# Fitting a helical minibinder to a deazaflavin-dependent oxidoreductase

An exposed protein surface asks a binder to do two things at once: cover greasy side chains, and find partners for the polar groups it cuts off from water. Our site, on a bacterial deazaflavin-dependent oxidoreductase of the nitroreductase family, mixes aromatic rings with arginines across loops, strands and a helix. All structures and outcomes here are computed predictions, plausible but untested by experiment.

Target sequence: MSDESAAAIRQERDWTTHHREMYLRSGGTAGHVMDIRDVGGHRFTTHCLIRVKGRKSGRTQIVPLIYGSIGGEIVIVASRAGADQHPEWYLNIRAGDHVDVQVATQAFRASWREPEGEERHRIWDYMARVFPPYLNYQKATTRHIPVVMLTPGESIDVFTEADLQS

Starting binder, 82 residues: MKKEIRERNKKELDRLLDELIEQFPEGSPGRLRFEALFFDVYNEFGYAGEDDEEVNRQIGAKIARIRRLLRRERRRRRRRRR

Predicted structure:
């Protein structure tokens, strides 16, 4: 791996870690809207936090994700930047009964579903307008990148950094 | 023609976002309330298809409403600080 490639990977991990910290420490008053034009996104891009239990470790995973909103459902995409393997959070969602989601200063226990067929196609097109690089990610893999819809249910407390210790 | 309306809407929306950022600290209640309005417009702007003249007119109306609300809040905040 080149020195430039290693630095880029570290920078992306550092950015994501910082973003999660900002979101958690503020209780969601910061981190919800990010300017991500430098990676091909838009100036105004909304992000949620999801919280799931690791299917193997049992430990809490909290991940910041770009989301869209359609008819009261929250849309997230398991792109993993076009990698051939699904992201761990997606596998953790599928292994459990529920997923928790935080949108800005509100958090919910959510149910989830994976749209298929024509519905998935429409939602994918919408998410590709939310974050255009998804089109390139799909070209980079033969994996059919999942789209996940979250339906907020019961309100819960916003996520905290203490959650990461369990 | 449709492209011009959409580009004008985009420029105005971006300009109003600058005004929001300038007037309201990140995380403030005002900032959060206006961000919800901006999200609604950005969401519709990005998702409703570029060539629909009626949708683009409706987007323009929502932008004008945000502009009015931001200007009203700016005046109200200046008066209250006195």
């Amino acid at each position: 791996m080149s020195d430039e490639s290693a630095a880029a990977i570290r920078q992306e991990r550092d950015w994501t870690t910082h973003h999660r910290e900002m979101y958690l420490r503020s209780g969601g008053t910061a981190g919800h809207v990010m300017d991500i034009r430098d990676v091909g996104g838009h100036r105004f891009t909304t992000h949620c936090l999801i919280r799931v239990k690791g299917r193997k470790s049992g430990r809490t995973q909290i991940v910041p994700l770009i989301y869209g909103s359609i008819g009261g459902e929250i849309v997230i995409v398991a792109s993993r930047a076009g990698a051939d393997q699904h992201p761990e959070w997606y596998l953790n969602i599928r292994a459990g009964d529920h997923v928790d989601v935080q949108v800005a200063t509100q958090a919910f226990r959510a149910s989830w579903r994976e749209p298929e067929g024509e519905e998935r196609h429409r939602i994918w097109d919408y998410m590709a307008r939310v974050f255009p690089p998804y089109l390139n990610y799909q070209k980079a893999t033969t994996r059919h990148i999942p789209v996940v819809m979250l339906t907020p249910g019961e309100s819960i407390d916003v996520f905290t950094e203490a959650d990461l210790q369990s | 023609m449709k492209k011009e309306i959409r580009e004008r809407n985009k420029k105005e929306l971006d300009r109003l976002l600058d005004e929001l950022i300038e007037q309201f600290p990140e995380g403030s209640p005002g900032r959060l309330r206006f961000e919800a309005l901006f999200f609604d417009v950005y969401n519709e702007f990005g998702y409703a298809g570029e060539d629909d003249e009626e949708v683009n007119r409706q987007i323009g109306a929502k932008i004008a409403r945000i502009r009015r609300l931001l200007r009203r809040e700016r005046r109200r905040r200046r008066r209250r600080r006195r």

In the starting design, binder helix 1 meets target R43 and F44, while helix 2 runs past F44 toward target Y126, R129 and V130. Each mutation is made in the parent sequence, the best binder so far, and compared with it.

## A48N

Problem: Should I prioritize A48N when choosing binders to make?

Solution: Yes, predicted binding rises. Neither alanine nor asparagine at this binder loop position holds a steady target contact. Binder N43 gains packing against target Y126, so the benefit may be indirect. A48N joins the parent sequence.

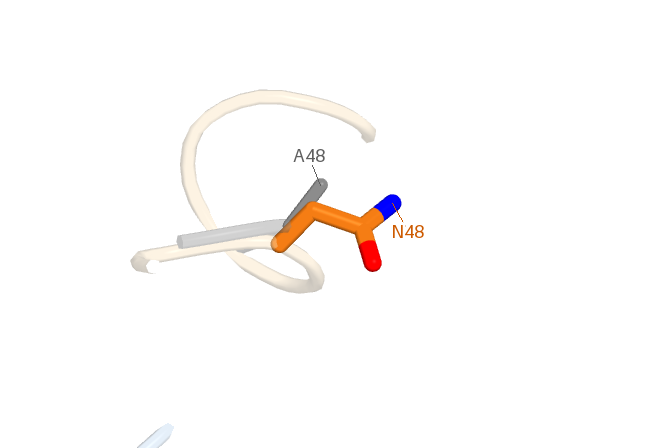
A48N, with no target residue close enough to draw; close-ups show old side chains in gray, new ones in orange and target residues in blue. These views use one predicted model apiece and draw its polar contacts as dashes; some don't hold up in repeat predictions, and the text doesn't count them.

## Y42R

Problem: Does binding get better or worse with Y42R?

Solution: Far worse, the model predicts. The helix 2 tyrosine packs against target F44, but the arginine mutant has no reliable placement. A flexible, charged chain is probably a poor substitute for that ring.

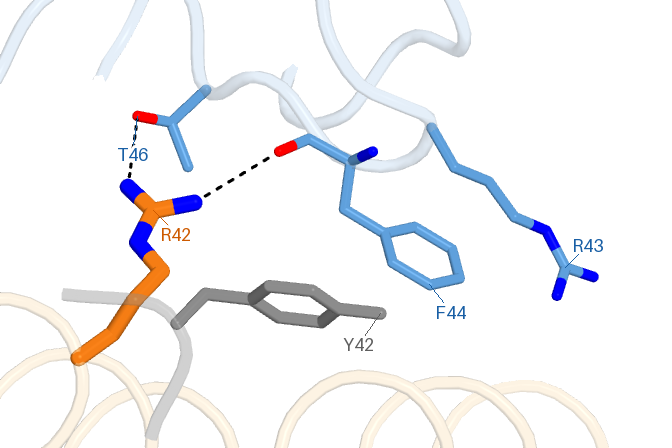
Y42R with target R43, F44 and T46.

## F39Y

Problem: Does F39Y make the binder less sticky?

Solution: Yes, much less sticky in the prediction. From helix 2, F39 rests against target F44, T46 and S69. With tyrosine, the model cannot settle on a complex, perhaps because the added hydroxyl has no room.

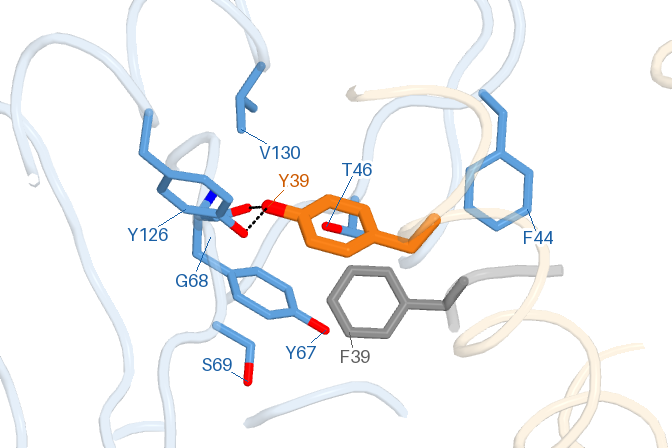
F39Y with target F44, T46, Y67, G68, S69, Y126 and V130.

## I21E

Problem: Does I21E deserve priority?

Solution: Yes, binding is expected to rise. The helix 1 isoleucine only grazes target R43, whereas glutamate forms a salt bridge with it. That charge pairing plausibly outweighs the loss of a hydrogen bond from the backbone of binder D14 to R43. We keep I21E.

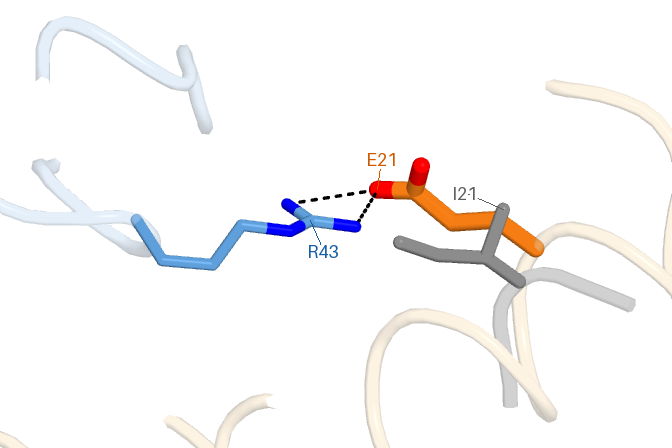
I21E with target R43.

## D14Y

Problem: Is binding better or worse with D14Y?

Solution: Most likely worse, by prediction. Both residues at this helix 1 position pack against target R43. The tyrosine mutant adds a backbone hydrogen bond there, and binder E35 gains a hydrogen bond to target H32. These gains don't explain the decline, though removing negative charge near an arginine might.

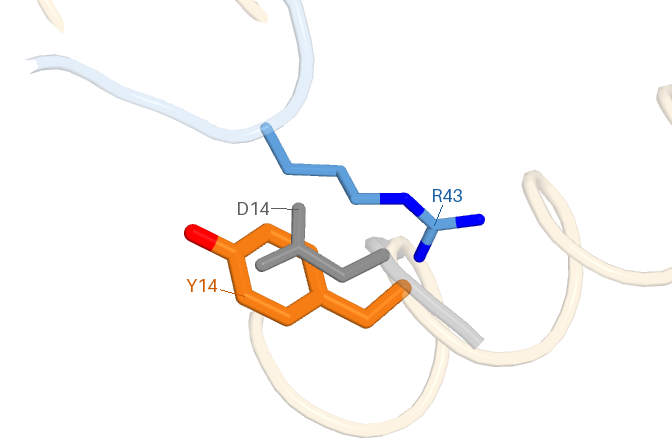
D14Y with target R43.

## G49E

Problem: Is the G49E mutant less sticky?

Solution: Yes, its modelled binding weakens. The loop glycine brushes target R129, but glutamate makes no lasting contact, let alone a salt bridge. Binder F39 gains packing on target Y67 to no avail. The loop may need glycine's backbone freedom.

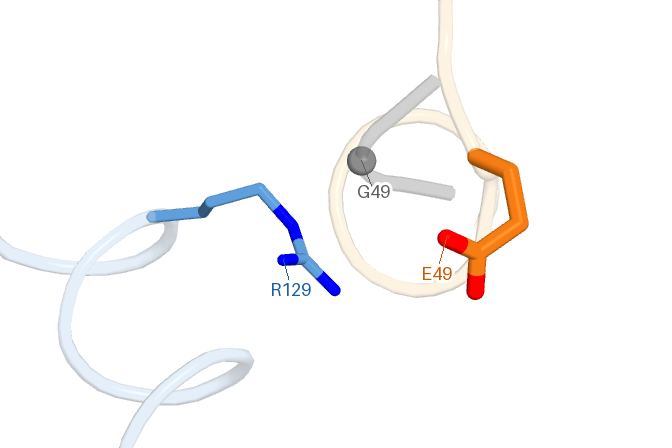
G49E with target R129.

## Y42M

Problem: Should Y42M go on my shortlist?

Solution: No, predicted binding falls. Methionine still packs against target F44, and binder D14, E35 and F39 even gain contacts. A flexible chain may cover F44 less well than tyrosine's flat ring.

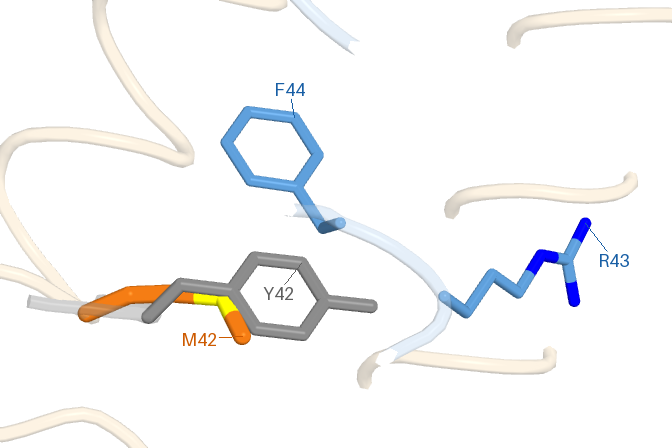
Y42M with target R43 and F44.

## F39Q

Problem: Does F39Q help or hurt binding?

Solution: Most likely neither, the model says. Glutamine keeps the packing on target F44 and T46, gives up S69 and hydrogen bonds to Y67. Binder N43 loses its hydrogen bond to target Y126. The trades appear to cancel, and the parent sequence keeps F39.

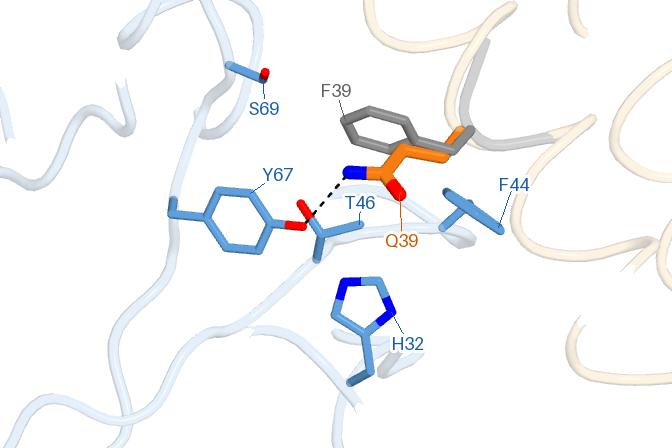
F39Q with target H32, F44, T46, Y67 and S69.

## F39M

Problem: Does the binder lose stickiness with F39M?

Solution: Yes, it is predicted to. Methionine retains target F44 but loses T46 and S69, with no hydrogen bond to compensate. Given the glutamine result, reaching these neighbors seems to matter more than greasiness alone.

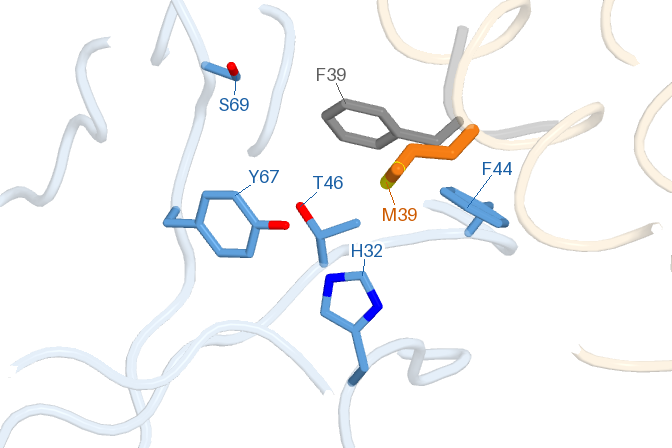
F39M with target H32, F44, T46, Y67 and S69.

## F38Y

Problem: Is F38Y worth prioritizing?

Solution: No, computed binding falls sharply. F38 on helix 2 packs against target F44, and the tyrosine mutant yields no trustworthy complex. Its hydroxyl may be crowded, or buried without a partner.

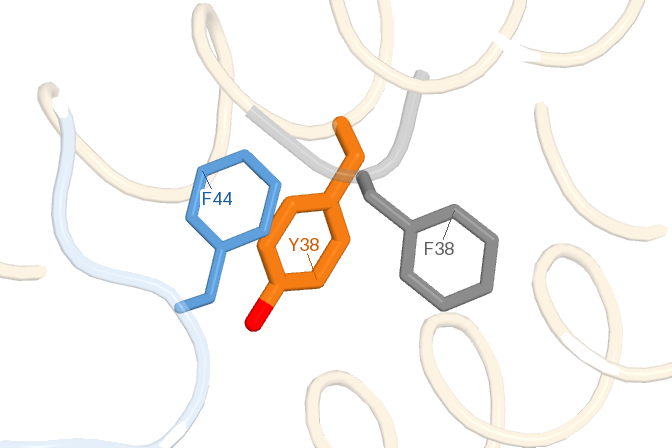
F38Y with target F44.

## G46L

Problem: How does the G46L mutant fare against the target?

Solution: It most likely binds better, according to the model. The helix 2 glycine offers only a backbone hydrogen bond to target R129. Leucine keeps it and packs against target Y126, R129 and V130. Covering this largely nonpolar patch apparently outweighs lost packing between binder D14 and target R43, and between binder E26 and target A30. G46L is carried forward.

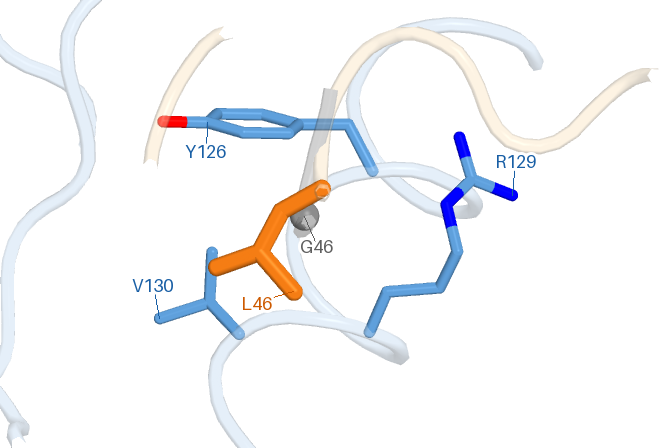
G46L with target Y126, R129 and V130.

## Y47V

Problem: Does Y47V cost any stickiness?

Solution: No, it is predicted to be about equally sticky. Valine at this helix 2 position loses tyrosine's contact with target I70 but preserves the packing on Y126 and the backbone hydrogen bond to R129. The ring's extra reach seems dispensable. The parent sequence stays unchanged.

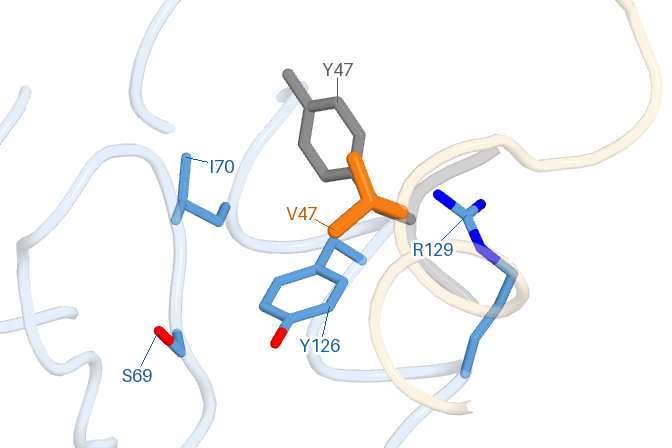
Y47V with target S69, I70, Y126 and R129.

## Y42R on the current parent sequence

Problem: With binder E21 and L46 in place, should I prioritize Y42R?

Solution: No, predicted binding again plunges. Tyrosine's packing on target F44 gives way to an uncertain complex, suggesting that gains elsewhere cannot cover for it.

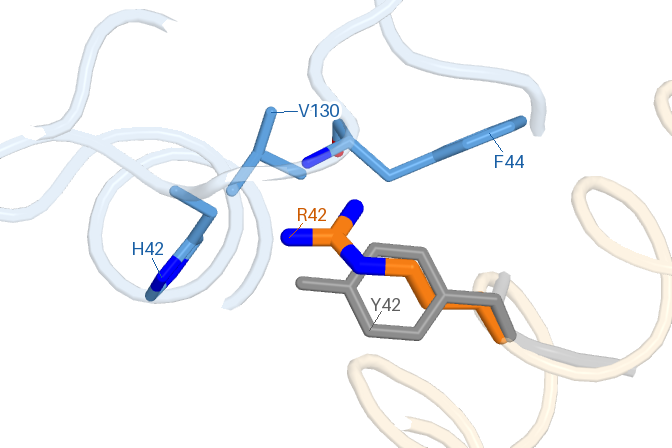
Y42R laid onto the earlier design's pose, with target H42, F44 and V130.

## L17I

Problem: Is binding stronger or weaker with L17I?

Solution: Probably neither, in the prediction. Both isomers pack from helix 1 against target R43 and F44, so either shape seems to serve. Binder K10 and E26 pick up contacts with target H42 and A30, respectively, without clear benefit. L17 stays.

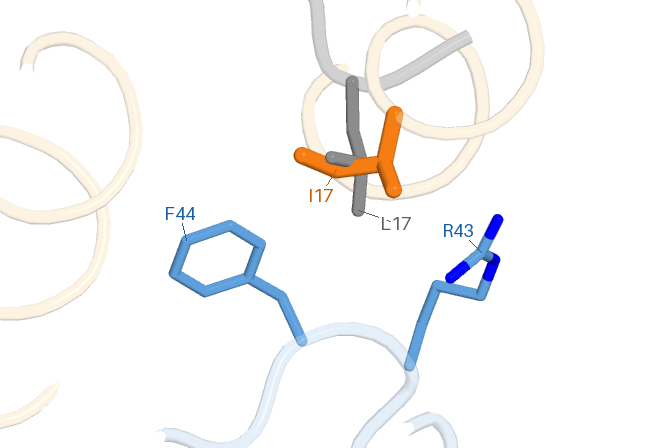
L17I with target R43 and F44.

## E21I

Problem: Does reverting with E21I make the binder less sticky?

Solution: No, modelled stickiness is about the same. The salt bridge to target R43 gives way to a glancing touch. The contacts don't explain why glutamate helped earlier yet is dispensable now, so its benefit is uncertain or depends on context. We retain E21.

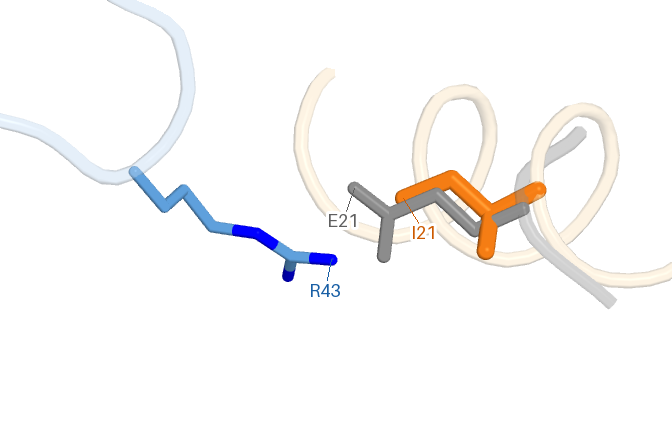
E21I with target R43.

## Y42H

Problem: Should I put Y42H ahead of other candidates?

Solution: No, binding is expected to fall. Histidine packs against target F44 as tyrosine does, but its smaller, more polar ring probably makes a poorer cover.

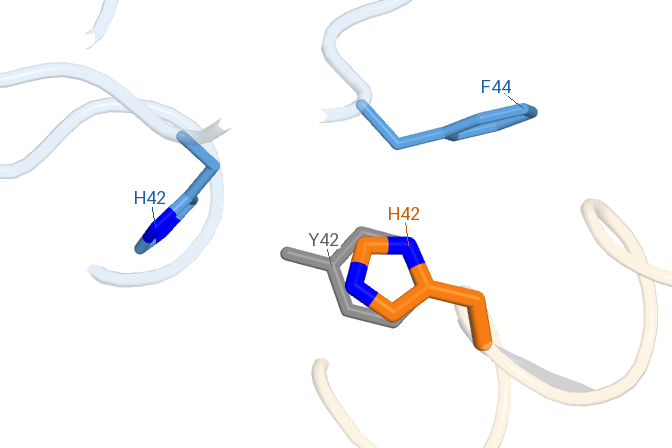
Y42H with target H42 and F44.

## D18F

Problem: Does binding improve or worsen with D18F?

Solution: The prediction is that it worsens. The helix 1 aspartate forms a salt bridge with target R43, while phenylalanine finds no stable contact. Losing the charge pair is the likely cost.

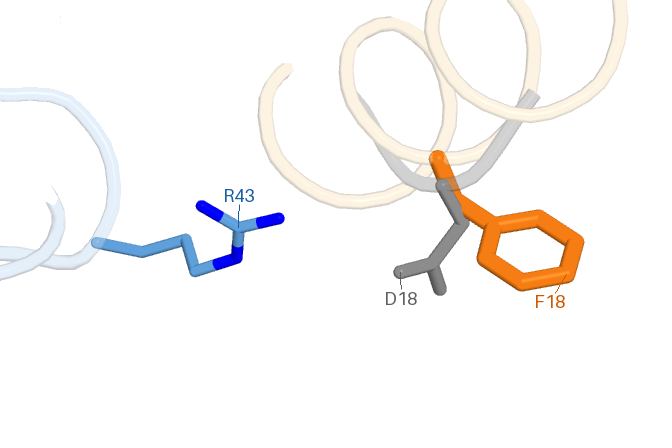
D18F with target R43.

## What this target wants from a binder

The best design carries I21E, G46L and A48N. It is predicted to bind far better than the starting design, with a confidently modelled interface.

Final sequence: MKKEIRERNKKELDRLLDELEEQFPEGSPGRLRFEALFFDVYNEFLYNGEDDEEVNRQIGAKIARIRRLLRRERRRRRRRRR

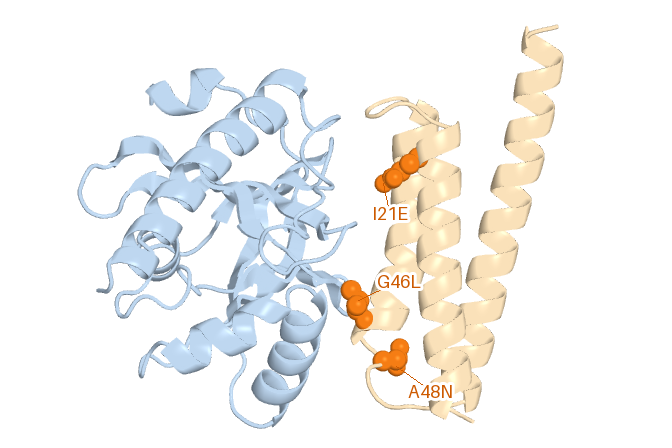
The final complex, with the target in pale blue, the binder in pale orange and side chains that differ from the start as orange spheres.

The predictions favor a snug, ring-rich cover for target F44, built from binder F38, F39 and Y42, with leucine or isoleucine at 17. Position 42 prefers tyrosine to every replacement tried. Position 39 also accepts glutamine, which still reaches target T46.

For target R43, they favor acidic partners on the binder: D18 most clearly, with D14 worth retaining and E21 less certain. For target Y126, R129 and V130, they favor leucine at binder position 46, beside tyrosine or valine at 47. Binder N43 supplies hydrogen bonds to target S69 and Y126, though it was never varied. In the binder's loop, asparagine is preferred to alanine at 48, and glycine to glutamate at 49.

The changes to avoid most, by these predictions, are tyrosine at binder position 38 or 39 and arginine at 42. Methionine at 39 or 42, histidine at 42, and aromatic replacements for the aspartates at 14 and 18 carry smaller predicted costs.